# Side-chain replacements in a minibinder for YmgB/AriR

The target is the biofilm development protein YmgB/AriR from Enterobacterales.

Target sequence: MQIEAEQTVTEISDYLNVRETPTLSEVEILGTVVSGLLSSHYPVSNKAIIEGLVRHLEQETNISNQQGCRNLLELVLLSTQDDVI

Starting binder sequence: SSSRRSSDLRRIQRLALRLLSVLLRIARSKGGRARAVVESFPRFIRKLRRRRSVEEIRRDLRELAREIKRRVEGVASEEDIEEIEDIIEELA

Predicted starting complex, target first:
């Protein structure tokens, strides 16, 4: 079962209103991952976003961007019920 | 004060995420024009990151939100347009 992409982004936004706000770098990274999924016509699900963030992290050489990817991975994982693993 | 600037920046960052969320909702249901906007979104955010002040970031994000509204007006629902308008107002 896949959670729709807009649900995932909305859940991150709601969660972050409580404690941690994504930086503009993190918003950019999330936008890049989601944009790639849309142009490849893959479903934009929590699993696809997690996989995209892992791929982005593996290729990223900038330490600040790596930290941003890890922060996003943590937020997405915390906002899901672990139903894709 | 630095507290006020931090709070303003966090609010702007939340609004940028909200804008992406609305765009994704539109792009999934309405196709072409909204998808093109989502695909260019990271480039716009990258430009905002190069700004040196919170006021410049707020102003540019507001203008981005207005441009997005114009591009999706023909395809987005009234509810989605209202959410974009709310974001624009919060960036005023």
């Amino acid at each position: 079962m896949q959670i729709e992409a807009e649900q995932t982004v909305t859940e991150i936004s709601d969660y972050l209103n409580v404690r941690e706000t994504p930086t503009l770098s993190e918003v950019e990274i999330l936008g890049t991952v989601v944009s790639g999924l849309l142009s490849s016509h893959y479903p934009v699900s929590n699993k696809a976003i997690i996989e995209g963030l892992v791929r982005h992290l593996e290729q990223e050489t900038n330490i600040s961007n790596q930290q941003g990817c890890r922060n996003l991975l943590e937020l997405v994982l915390l906002s899901t019920q672990d139903d894709v693993i | 004060s630095s507290s006020r600037r931090s709070s303003d920046l966090r609010r702007i960052q939340r609004l940028a995420l909200r804008l992406l969320s609305v765009l994704l909702r539109i792009a999934r249901s309405k196709g072409g024009r909204a998808r093109a906007v989502v695909e260019s979104f990271p480039r716009f955010i990258r430009k905002l990151r190069r700004r040196r002040s919170v006021e410049e970031i707020r102003r540019d994000l507001r203008e981005l939100a207005r441009e997005i509204k114009r591009r999706v007006e023909g395809v987005a629902s009234e509810e989605d347009i209202e959410e974009i308008e709310d974001i624009i107002e919060e960036l005023a």

All structures and outcomes are computed rather than measured, with each effect inferred by comparing predicted interfaces.

## Design 1: R28Q

With R28Q in binder helix 1, the design outperforms the starting sequence in silico. The arginine only grazes target A5 and E6, whereas the glutamine rests against target Q2 and V44. A shorter, neutral side chain may settle more easily into this site. The design becomes the parent sequence, on which subsequent replacements are made.

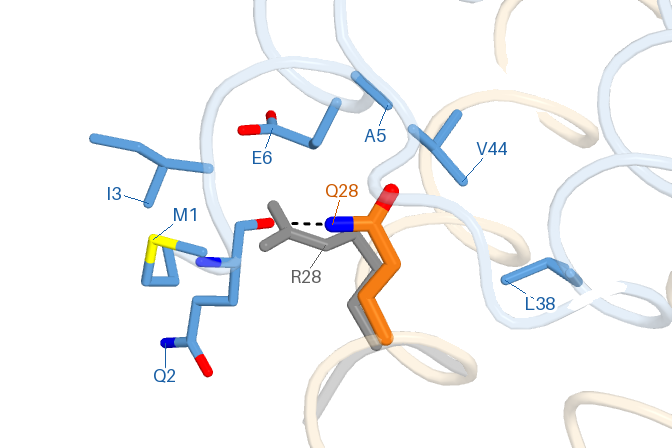
R28Q near target Q2, A5, E6 and V44, with the old side chain in gray, the new one in orange and target residues in blue. Throughout, dashed lines are the polar contacts of just the one model drawn; the text follows the consensus of the predictions, so the two can differ.

## Design 2: A16V, R25T, V38S

This combination underperforms the parent sequence by a wide margin in silico. In binder helix 1, V16 gains firmer contact with target V27, but T25 cannot keep the arginine's salt bridge to target E6. In helix 2, S38 gives up the valine's hydrophobic contact with target L38. The binder shifts, and its R35 also leaves target L38. Either the lost charge pair or the lost packing could matter, and all three replacements are discarded.

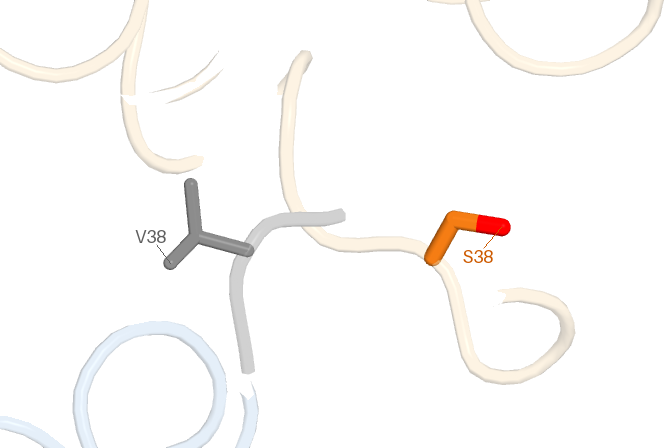
V38S, with the old binder superimposed on the new pose and no target residue close enough to draw.

## Design 3: Q13M

Q13M, in binder helix 1, underperforms severely in silico. The glutamine lies along target T21, T23 and L24. Methionine keeps L24 and reaches P22 but leaves both threonines, while contacts rearrange elsewhere. A polar amide probably suits this threonine-rich loop better than a nonpolar chain does. Q13 stays.

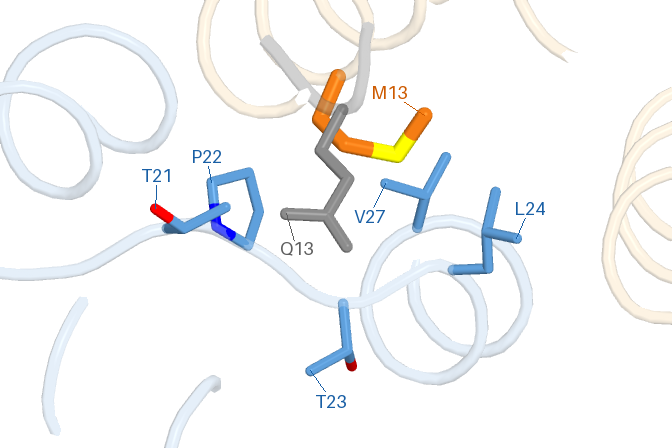
Q13M beside target T21, P22, T23 and L24.

## Design 4: I81L

The I81L design is on a par with the parent sequence in silico. Neither side chain, in binder helix 4, makes lasting contact with the target, so exchanging these hydrophobic isomers has little to alter at the interface. The replacement is not carried forward.

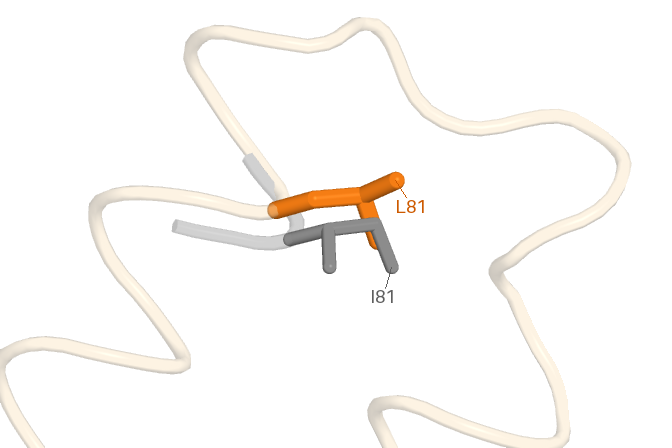
I81L, with no target residue close enough to draw.

## Design 5: L20Y

Placing tyrosine at position 20 of binder helix 1 makes the design underperform drastically in silico. The original leucine fits against target L30 and G31, where glycine's lack of a side chain allows a close approach. With tyrosine, the prediction yields no reliable binding arrangement. The ring may be too bulky for this site, though there are no dependable contacts to confirm it. L20 is kept.

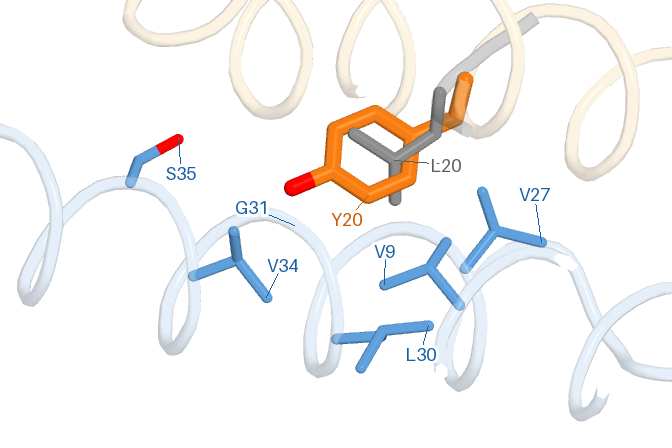
L20Y with target V27, L30, G31 and V34.

## Design 6: L24T

L24T, also in binder helix 1, outperforms the parent sequence in silico. The leucine touches target V9, V34 and L38, while threonine keeps V34 and trades the others for V44. One helical turn away, binder Q28 gains a hydrogen bond to the backbone of target V44. The smaller residue may let this end of the helix sit where that bond can form, offsetting the lost hydrophobic contact. This design is the new parent sequence.

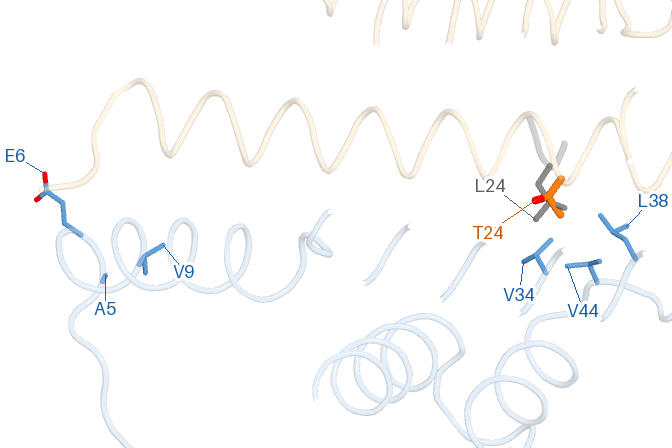
L24T among target V9, V34, L38 and V44.

## Design 7: A36R

In silico, A36R in binder helix 2 leaves performance essentially unchanged. Neither alanine nor arginine engages the target consistently, so the added length and positive charge appear to find no partner. The parent sequence retains A36.

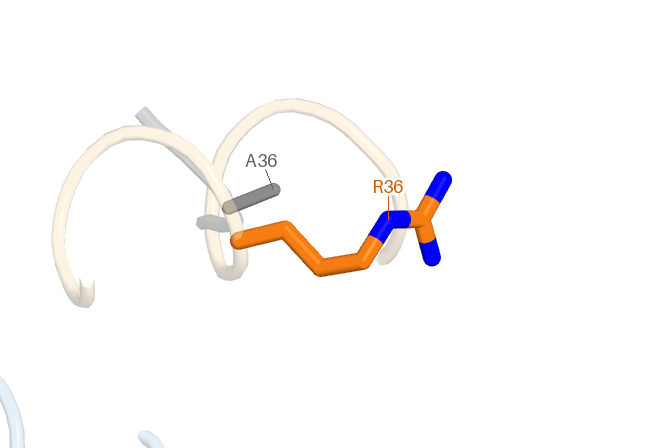
A36R, with no target residue within drawing range.

## Design 8: Q28L

The Q28L design underperforms the parent sequence heavily in silico. Leucine contacts target A5, E6 and L38, but its side chain cannot reproduce the glutamine's hydrogen bond to the target V44 backbone. Binder T24 also loses target V44, and binder A27 loses target L38. Of arginine, glutamine and leucine, only glutamine is seen to engage V44, which may explain its advantage. Q28 remains.

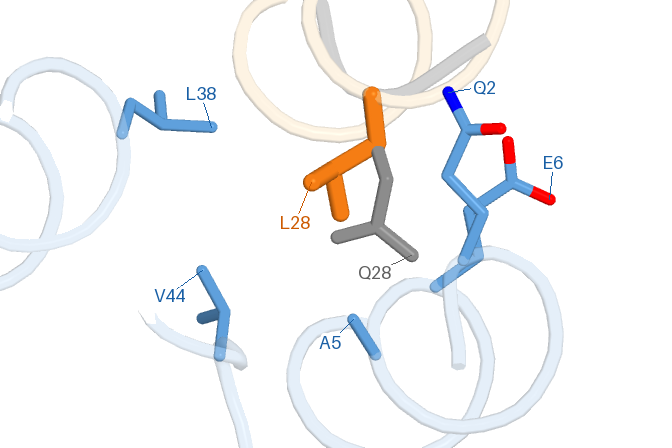
Q28L near target A5, E6, L38 and V44, with the old binder overlaid on the new pose.

## Design 9: P42Q

Introducing P42Q into binder helix 2 gives a design that greatly underperforms in silico. Proline's compact ring nestles against target G31 and T32. Glutamine instead contacts target S35 and hydrogen-bonds to its backbone, while binder E39 loses its hydrogen bond to target S39. The new bond apparently does not repay the loss of the close fit and the existing bond. P42 is retained.

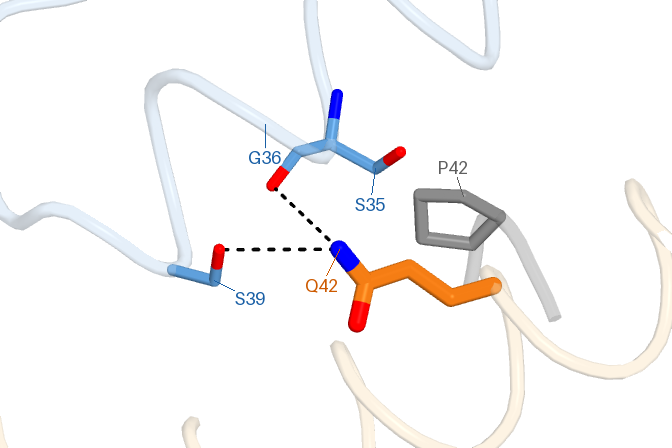
P42Q near target S35, G36 and S39, with the old binder superimposed on the new pose.

## Design 10: L20V

With L20V, the design falls far short of the parent sequence in silico. Valine still touches target L30 but no longer reaches G31. Since the larger tyrosine also fares badly, hydrophobic character alone seems insufficient, and the site probably needs leucine's particular length and shape. The replacement is dropped.

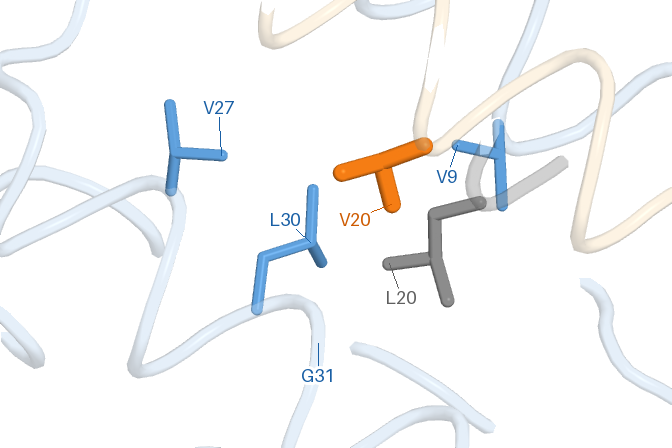
L20V facing target V27, L30 and G31.

## Design 11: L9M, L48I, D60G

Together, these replacements outperform the parent sequence in silico. In binder helix 1, M9 reaches target L24, which the original leucine does not steadily contact. I48 in helix 2 gives up a glancing contact with that same residue, and position 60 in helix 3 stays clear of the target. Binder Q13 gains target T21, while binder I57 loses target L24.

Methionine's long, flexible chain is a plausible partner for the target leucine, but its contribution cannot be separated from those of the other replacements. All three enter the parent sequence.

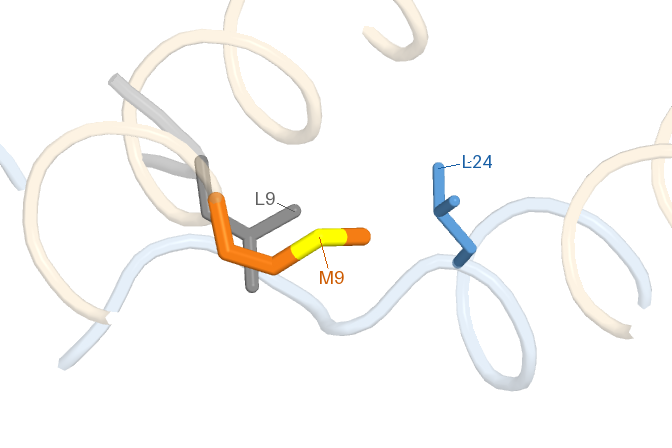
L9M beside target L24.

## Design 12: R10S, E39S, P42F

This design underperforms by a large margin in silico. Position 10 in binder helix 1 is peripheral with either side chain. In helix 2, S39 lacks the glutamate's hydrogen bond to target S39, and F42 keeps target G31 but exchanges T32 for E28 and S35. Farther away, binder Q28 loses its bond to the target V44 backbone. The large ring may disturb the seating of the helices, although the blame cannot be assigned to one replacement. None is kept.

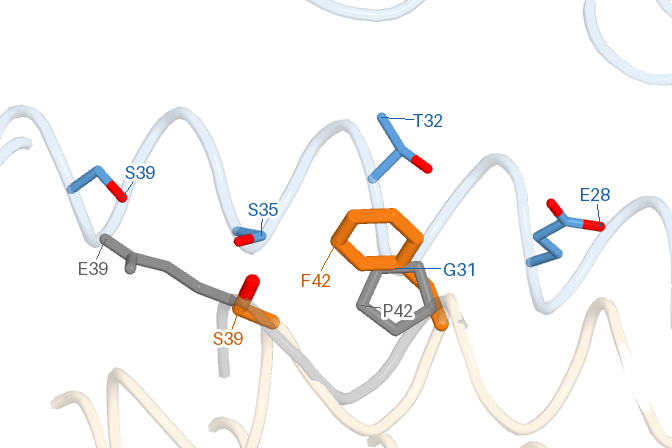
P42F and E39S with target E28, G31, T32, S35 and S39.

## Design 13: R14Q, A16F, L20M

These three replacements in binder helix 1 cause the design to underperform sharply in silico. Q14 preserves the arginine's contact with target T21, and F16 presses against target L24, which alanine only brushes. M20 keeps target L30 but loses G31, and binder I45 takes over from F41 in contacting target V27. The loss of G31 echoes L20V, but crowding by the new phenylalanine could also contribute. The parent sequence stands.

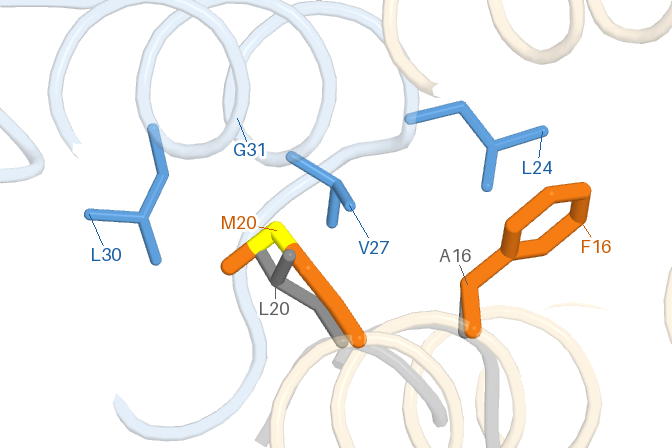
L20M and A16F with target L24, V27, L30 and G31.

## Design 14: L17F

L17F, in binder helix 1, roughly matches the parent sequence in silico. Phenylalanine maintains the leucine's contact with target P22 and adds L30, while binder Q13 loses target T21. The site seems to have room for an aromatic ring, but the extra contact brings no net gain. L17 stays.

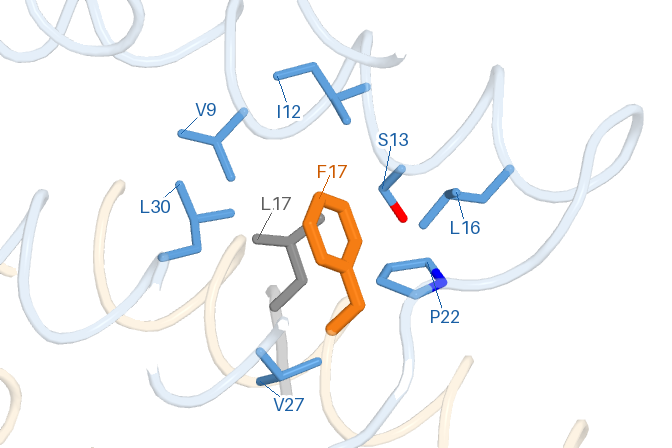
L17F near target L16, P22, V27 and L30.

## Design 15: R49L

The replacement R49L in binder helix 2 underperforms markedly in silico. Both side chains lie against target L24 and S25, but only arginine forms a salt bridge with target E28, and the binder shifts position with leucine. The charge pair therefore probably helps hold this end of the interface in register. R49 is preserved.

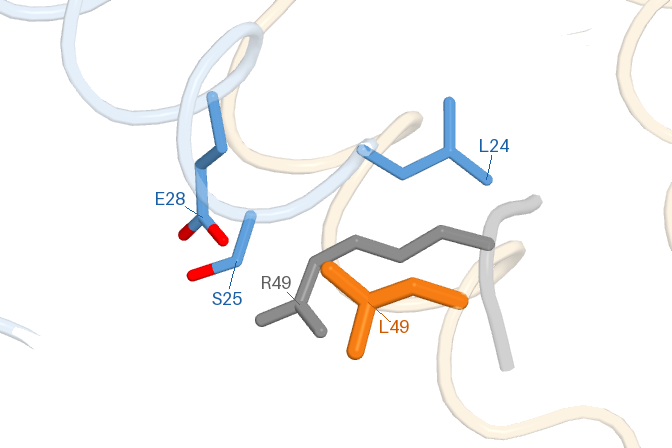
R49L beside target L24, S25 and E28.

## Design 16: A27L, E39G, P42F

In silico, this combination underperforms the parent sequence substantially. Before replacement, A27 in binder helix 1 touches target L38, while in helix 2 E39 hydrogen-bonds to target S39 and P42 sits on target G31 and T32. Afterward, no trustworthy arrangement of the complex is predicted, so contacts cannot identify the cause. Added bulk at close-fitting sites and a helix-weakening glycine are both possibilities. The replacements are discarded.

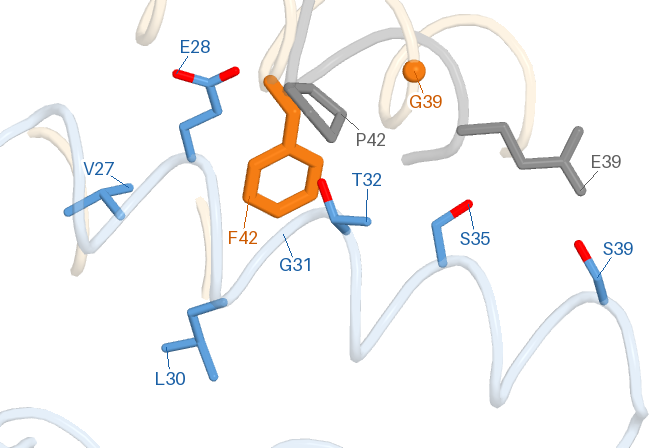
P42F and E39G near target G31, T32, S35 and S39, with the variant overlaid on the earlier design's pose.

## The final sequence and the target's preferences

The best design overall is design 11, which carries L9M, L24T, R28Q, L48I and D60G. It far outperforms the starting sequence in silico, and its interface is predicted with confidence.

Final binder sequence: SSSRRSSDMRRIQRLALRLLSVLTRIAQSKGGRARAVVESFPRFIRKIRRRRSVEEIRRGLRELAREIKRRVEGVASEEDIEEIEDIIEELA

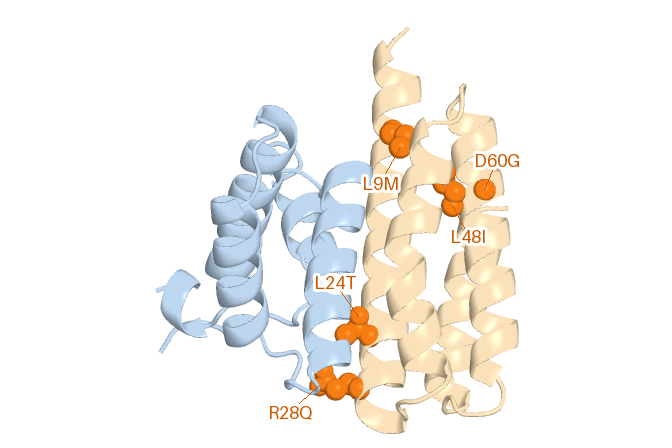
The final complex, with the target in pale blue, the binder in pale orange and side chains that differ from the start as orange spheres.

The predictions favor a close fit around target G31, with binder L20 spanning target L30 and G31 and the compact binder P42 covering target G31 and T32. Every design that alters either position fares much worse. Binder F41 and V38 add nonpolar contacts with target V27 and L38, though neither is tested alone.

Around this center, the predictions favor specific polar partners. Binder Q13 suits the target loop from T21 to T23, and the positive charge of binder R49 pairs with target E28. Near target V44, the preferred combination is a small binder T24 and a binder Q28 that can hydrogen-bond to the backbone. Binder M9 against target L24 and binder E39 bonded to target S39 are reasonable to retain, although their evidence comes from combined replacements.

Binder position 17 accepts leucine or phenylalanine, and the replacements at noncontacting positions 36 and 81 make little difference. The changes to avoid, according to the predictions, are reshaping the side chains that face target G31 and putting purely hydrophobic residues at binder positions 13, 28 or 49.